The target is a four helix bundle protein from a Verrucomicrobiota bacterium, possibly one domain of a larger chain. Its site lies mainly along a helical face where several glycines leave the backbone exposed beside a tryptophan and an arginine.

Target sequence: MSYNVKKEKHDAIPERKEFRTFEDLDVYQVAREFRKKMYGVTRGLPDFEKYDLASQIRRAAVSLTNNIAEGHGRYHFADQVRFFLGSRGSLQELVDDLNICDDEKYLEAGKIGVLKGETWRVLGLINGYLRYLRDRRANAQAVVREGRVNSTEDDEAWVLLNEALSAAAPF

Starting design, an 81-residue minibinder: SAREDLREHFGLGDGDEEALDVLAYFNEDYFGLDMEATEGPDYAEAEAFLNFMSRKAILAIAKAADPEAYAAYMRLQRESQ

Predicted complex (target, then binder):
């Protein structure tokens, strides 16, 4: 660990490999571990929450990683962007679920704080992948400008992507 | 700047540059933040993070995720007292 060396900011430099599965992505691996932690939270909730808050947490945690996996597997730029933005939405839902846990005192404040911090780590990696998509699209647009018209769906996704990356924070 | 917001968040003074460096490097490495940002979306993200996270929570995460950074920060704070 280099405390006296400025580290490069992670600007969505995903590992590039023609045959990589979504399971090799850092964003997926970290989100998957966070999902496991949130599943653990649901097991400690009161019984009356079983089909309420616990169910909502499980659904959002599954959606978080499913959206990453599906976005990685999509061919079209617009689909990739929309799925990864969907994963950000699931993450926002989990943050509010943690607020509910805090309000109802289902978890210690210290544990709430740590779990919320993990949501920021997952967010950073999702945004890193979105930046990778932006950069890849920008390179493709430079080539396509010479001989091909972009789809309306891709143009709309480009706008959404840049708006999402320009936002202060989704939380 | 995000670095100065971090200094204020942890109550560090001008003589605490090494402790501030440890925290900044950890936040950049673990959370993907740019703690040197002064404007734009990167600054806004770092500012939002600090409004969202208490210093206690950041340290708890550092203790679990980067024990060497945590130990370095704690040592530097003891030496400054």
């Amino acid at each position: 660990m280099s405390y006296n060396v400025k580290k490069e900011k992670h600007d969505a430099i995903p590992e590039r490999k023609e045959f990589r599965t979504f399971e090799d992505l850092d964003v997926y691996q970290v989100a998957r571990e966070f999902r496991k932690k949130m599943y653990g939270v649901t097991r400690g909730l009161p019984d009356f929450e079983k089909y309420d808050l616990a169910s909502q947490i499980r659904r959002a945690a599954v959606s978080l990683t499913n959206n990453i996996a599906e976005g990685h597997g999509r061919y079209h730029f617009a689909d990739q962007v929309r799925f990864f933005l969907g994963s950000r939405g699931s993450l926002q839902e989990l943050v509010d679920d943690l607020n509910i846990c805090d309000d109802e005192k289902y978890l210690e404040a210290g544990k709430i704080g740590v779990l919320k911090g993990e949501t920021w780590r997952v967010l950073g990696l999702i945004n890193g992948y979105l930046r990778y998509l932006r950069d890849r699209r920008a390179n493709a647009q430079a080539v396509v400008r010479e001989g091909r018209v972009n789809s309306t769906e891709d143009d709309e996704a480009w706008v959404l992507l840049n708006e999402a990356l320009s936002a202060a924070a989704p939380f | 700047s995000a670095r100065e917001d971090l200094r204020e968040h942890f109550g560090l003074g001008d003589g605490d540059e090494e402790a501030l460096d440890v925290l900044a490097y950890f936040n950049e490495d673990y959370f993907g933040l740019d703690m040197e940002a002064t404007e734009g979306p990167d600054y806004a993200e770092a500012e939002a993070f600090l409004n969202f996270m208490s210093r206690k929570a950041i340290l708890a995460i550092a203790k679990a995720a980067d024990p060497e950074a945590y130990a370095a920060y704690m040592r530097l704070q003891r030496e400054s007292q």

Every structure and binding outcome here is computed rather than measured. At the start, binder Y30 and F31 on helix 2 meet target R121, while F31 joins A48, F49 and F52 of helix 3 around target W120. Binder M53, A57 and I61 cover target G113, V114 and G117. Mutations are always in the binder, and residues numbered above 81 always belong to the target. Each design is built on the running best and compared with it.

With D66M, the binder is predicted to hold the target much as before. Neither aspartate nor methionine makes a lasting target contact from this loop position, so the lost charge seems to matter little. The starting design remains the running best.

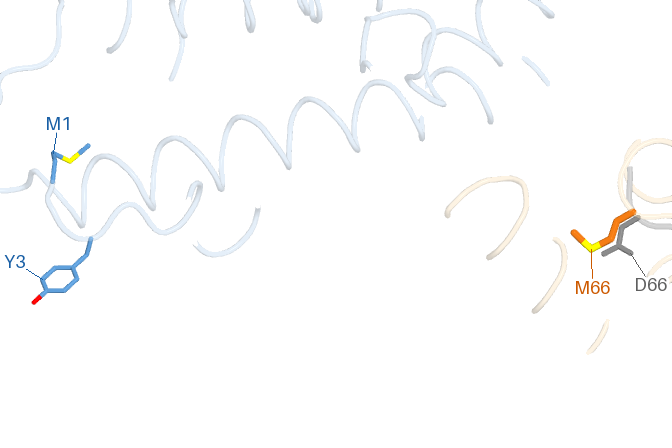
D66M with target M1 and Y3, showing the old side chain in gray, the new one in orange and target residues in blue. The close-ups each come from a single predicted structure, whose polar contacts are dashed; a bond that most other predictions lack is treated as absent in the text.

Next comes E28Q+Y30P, a far looser binder in the prediction. E28 has no stable target contact, but Y30 lies against R121 and hydrogen bonds to it and E118. The variant cannot be placed reliably. Proline removes the tyrosine ring and probably disturbs helix 2, although the two mutations are not tested separately.

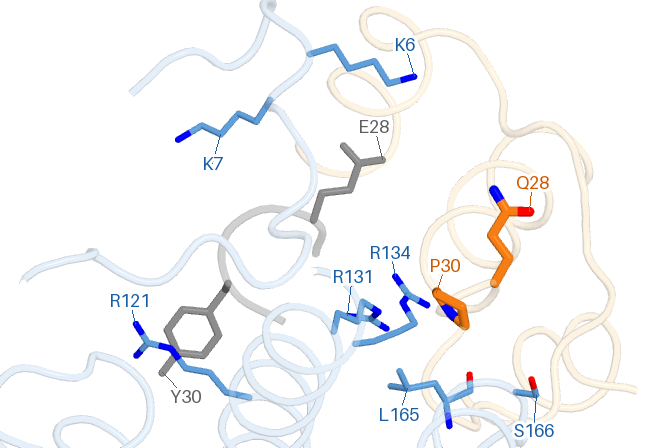
E28Q+Y30P laid onto the earlier pose, with target residues including R121, R131 and R134.

Computation has A57M weakening binding. On helix 4, A57 rests against G113, whose lack of a side chain allows a close approach. With methionine the binding mode becomes uncertain, plausibly because a long side chain does not fit that gap.

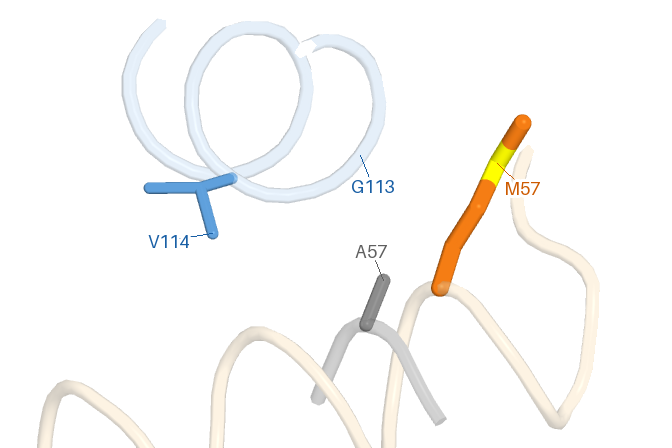
A57M beside target G113 and V114.

The P41E+I61T variant is predicted to bind far better, and becomes the running best. P41 on helix 3 only grazes L165 and S166, whereas E41 forms a salt bridge with R134. I61 packs against V114 and G117, while the smaller T61 just brushes them and G113. Y30 also loses its hydrogen bonds to E118 and R121. The new charge pair is an appealing explanation, but relief of crowding at position 61 could contribute too.

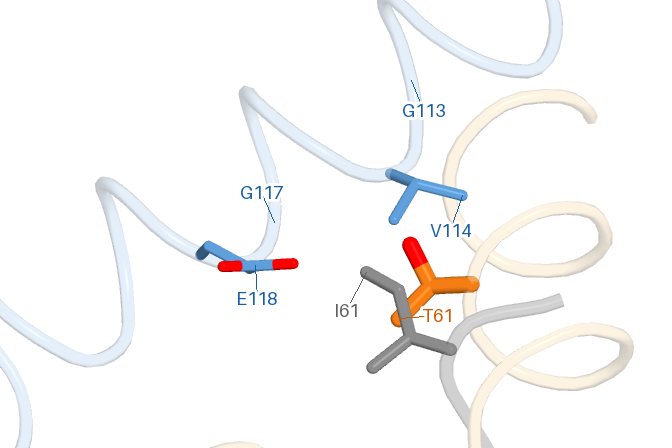
I61T with target G113, V114, G117 and E118.

Introducing M53Y is expected to lower binding sharply. From a binder loop, M53 lies across K116 and G117, and the tyrosine variant has no dependable placement. Flexible methionine can probably follow this shallow surface in a way that a rigid ring cannot.

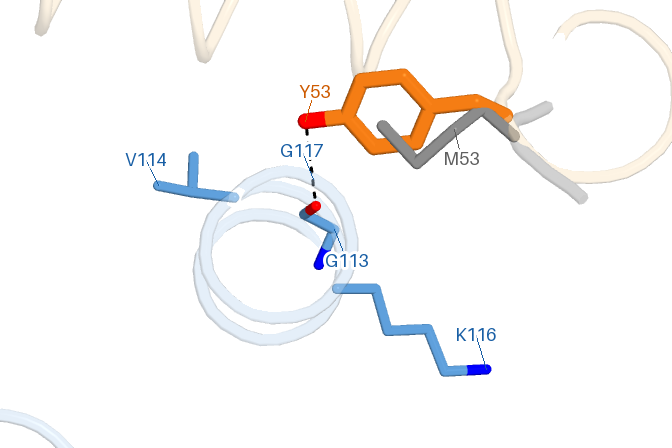
M53Y with target G113, V114, K116 and G117.

The thing to know about K56E is that it strengthens the modelled interaction, so it is carried forward. Neither side chain keeps contact with the target, though binder A48 now packs against A168. Reversing the charge may improve longer-range electrostatics, but the direct contacts do not explain the gain.

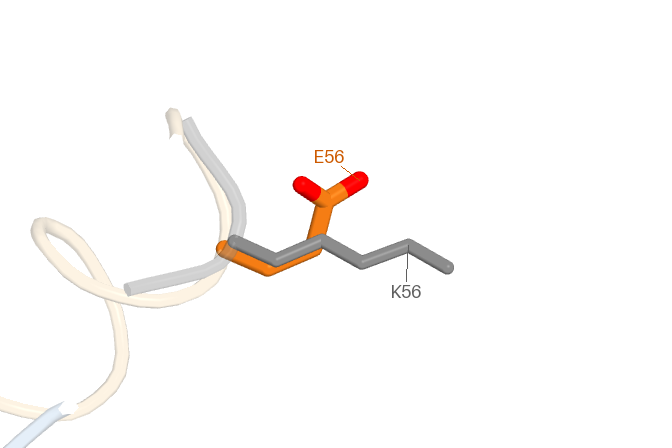
K56E, with no target residue close enough to be drawn.

With F49I, the binder is predicted to grip the target far less tightly. Isoleucine still touches W120, as phenylalanine does, but the pose shifts. Binder E41 gains contact with L165, A48 meets W120, and E45 forms a salt bridge with R131. These additions do not compensate, suggesting that the broad aromatic ring helps seat the binder against the tryptophan.

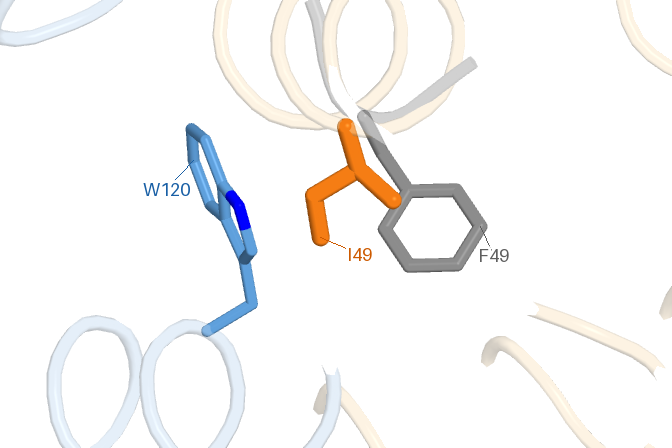
F49I beside target W120.

L33M gives a binder computed to be about as tight as the running best, and is not kept. This loop residue goes from skimming W120 to packing against it. Extra contact here apparently adds little, perhaps because the binder's phenylalanines already cover the tryptophan.

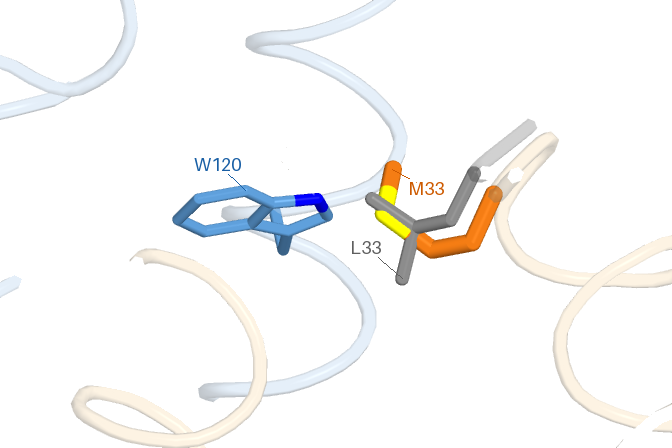
L33M beside target W120.

In the calculations, Y30D+F31I weakens binding greatly. Y30 normally rests on R121 and F31 on G117 and W120, and without both rings no convincing complex emerges. Aspartate could in principle pair with arginine, but that prospect does not seem to replace the aromatic packing.

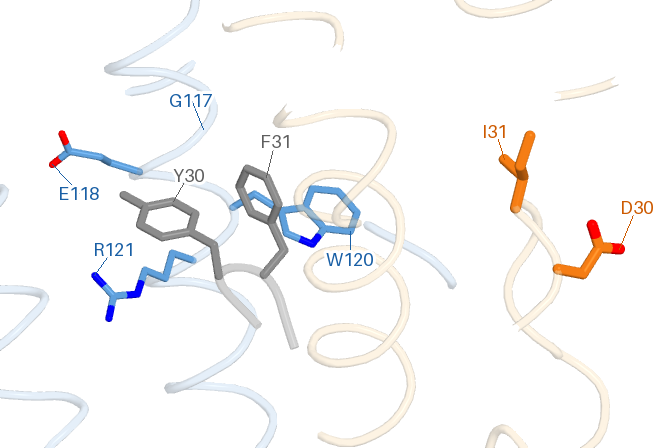
Y30D+F31I laid onto the earlier pose, with target G117, E118, W120 and R121.

The Y30I variant binds worse in the model. Isoleucine loses the tyrosine's contact with R121 and finds no other steady partner, while binder A48 leaves A168. This isolates position 30 and suggests that hydrophobicity is not enough: a flat ring can lie along an arginine that a short, branched side chain fails to reach.

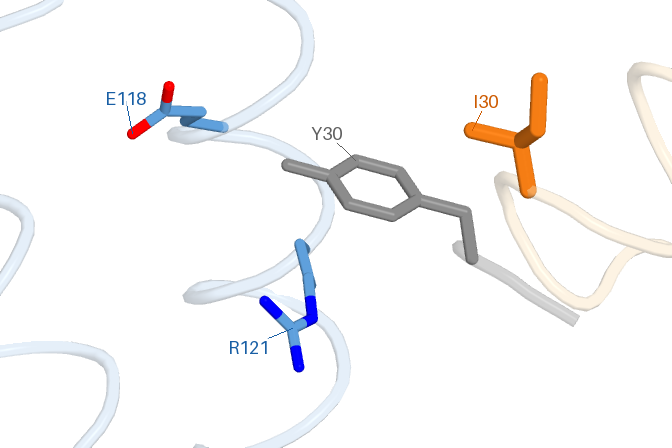
Y30I with target E118 and R121.

Introducing A60R lowers predicted binding by a wide margin. A60 on helix 4 sits against G110. Arginine keeps that contact and adds a salt bridge to E108, while binder E45 gains one to R131. The contacts therefore do not account for the loss, though the cost of fitting a large, charged side chain between close helices might.

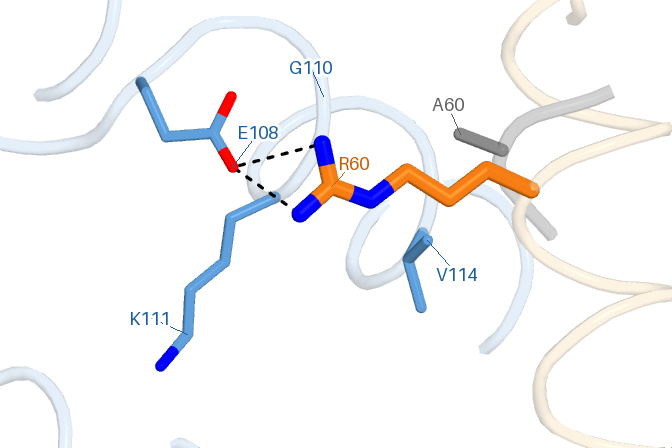
A60R with target E108, G110, K111 and V114.

What E45Q does is weaken the computed interaction. E45 on helix 3 lightly touches W120, R131 and A168, and glutamine retains only the touches on W120 and A168. The E41 salt bridge to R134 and the A48 contact with A168 also disappear. Negative charge here may help hold helix 3 near the target's arginines, even without a salt bridge of its own.

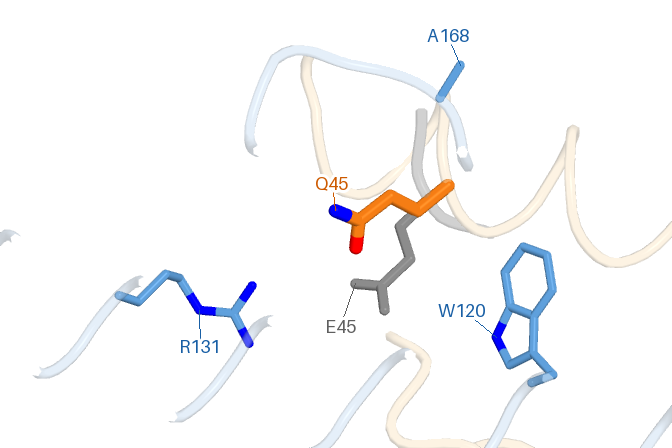
E45Q with target W120, R131 and A168.

With Y30T+F31N, the binder is expected to bind far more weakly. Small polar side chains replace the rings that cover R121, G117 and W120, and the variant's position on the target is unresolved. As with Y30D+F31I, the likely cause is lost aromatic surface, and both new residues also tend to suit helices poorly.

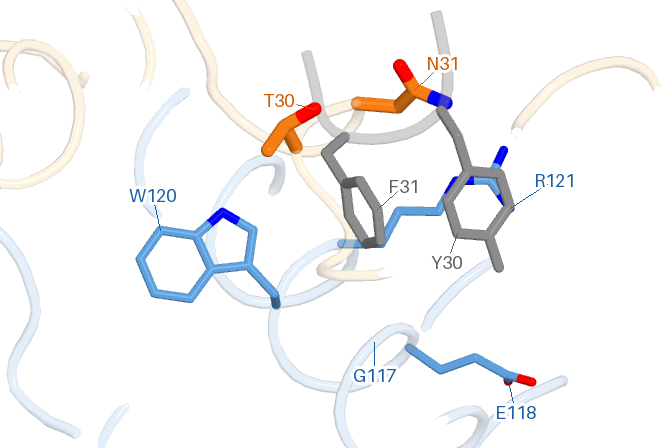
Y30T+F31N laid onto the earlier pose, with target G117, E118, W120 and R121.

The next design, E41K, is modelled as a looser binder than the running best. The salt bridge to R134 gives way to a glancing contact with L165, and binder A48 loses A168. Lysine is presumably unwelcome near arginine. This supports a role for E41, without settling its share of the P41E+I61T gain.

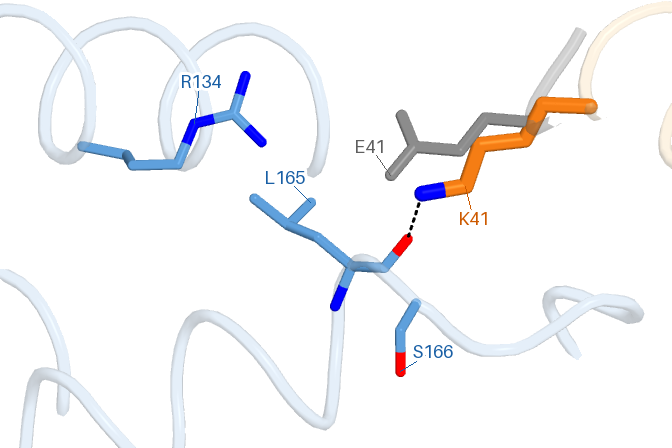
E41K with target R134, L165 and S166.

In the prediction, T61N strengthens binding, and it joins the running best. Where threonine merely brushes G113, V114 and G117, asparagine hydrogen bonds to the backbone of G113. Its amide seems well suited to main chain that glycine leaves accessible. Elsewhere, Y30 gains a backbone hydrogen bond to R121 and F31 packs against the same arginine, which may also help.

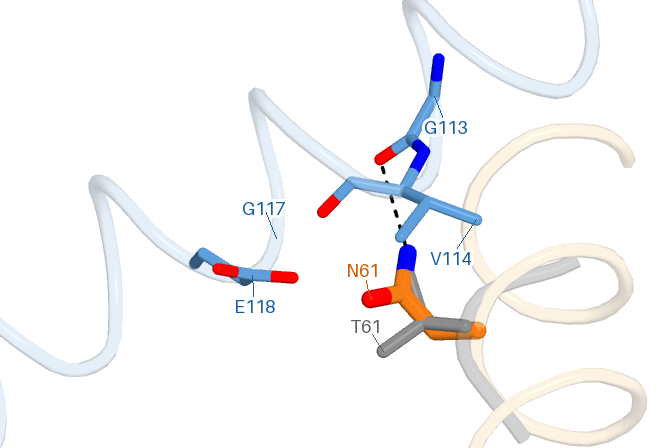
T61N with target G113, V114, G117 and E118.

As for the F49L variant, it is predicted to bind worse. Leucine preserves contact with W120, and binder A48 picks up W120 and A169, but F31 loses R121 and A57 loses G113. Like isoleucine, leucine reaches the tryptophan yet apparently cannot support the rest of the interface as phenylalanine does.

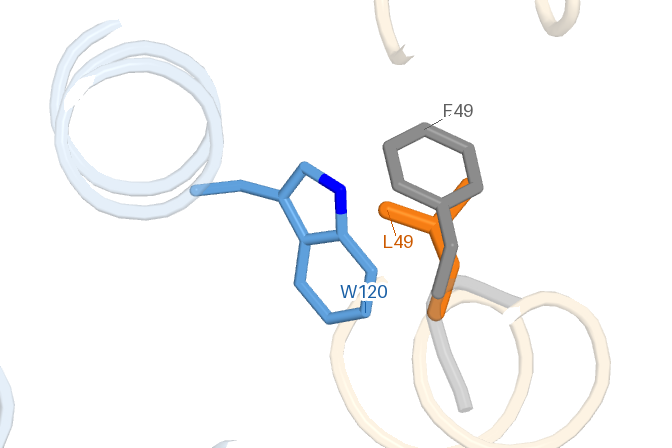
F49L beside target W120.

Introducing F31I+F49Y is computed to reduce binding severely. I31 keeps G117 and W120 but loses R121, and Y49 still meets W120. The binder shifts, so that Y30 packs against E118 and gains hydrogen bonds to E118 and R121, while A57 and N61 both lose their hold on G113. Either the missing ring at 31 or the added hydroxyl at 49 could be responsible, or both.

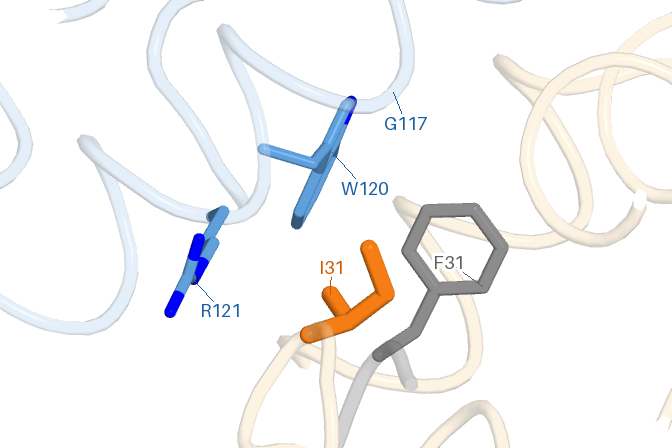
F31I with target G117, W120 and R121.

The best design overall is the one made by T61N. It differs from the start by P41E+K56E+I61N and is predicted to bind far better, with a confidently modelled interface.

Final sequence: SAREDLREHFGLGDGDEEALDVLAYFNEDYFGLDMEATEGEDYAEAEAFLNFMSREAILANAKAADPEAYAAYMRLQRESQ

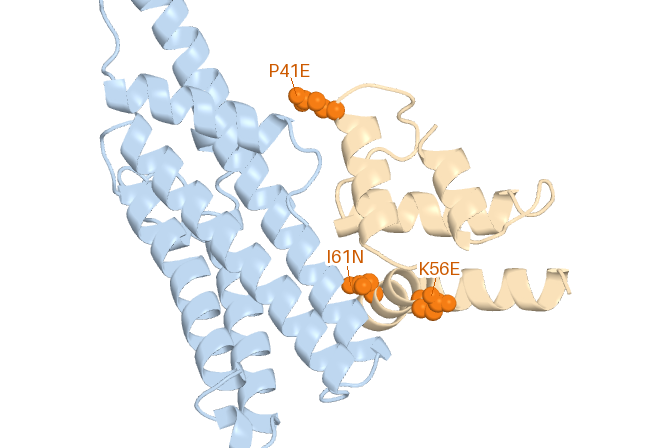
The whole final complex, with the target in pale blue, the binder in pale orange and side chains that differ from the start as orange spheres.

Against this target, the predictions favor aromatic side chains around W120 and R121. Binder Y30 lies on R121, F31 spans G117, W120 and R121, and F49 meets W120. F52, never varied here, touches V95, K116, W120 and F171. Along the target's glycine-rich stretch, they favor a close fit: flexible methionine at binder position 53, alanines at 57 and 60, and asparagine at 61 to bond with the G113 backbone.

They also favor glutamate at binder positions 41, 45 and 56, for less certain reasons. E41 can pair with R134, although that bridge is not among the final design's steady contacts, and E45 and E56 seem to act less directly. Methionine at 33 or 66 makes little predicted difference.

The changes to avoid are removing the aromatic rings, adding bulk at 53, 57 or 60, and placing lysine at 41 or 56. Additional contacts alone are a poor guide, since several designs gain salt bridges or hydrogen bonds and are still predicted to bind far worse.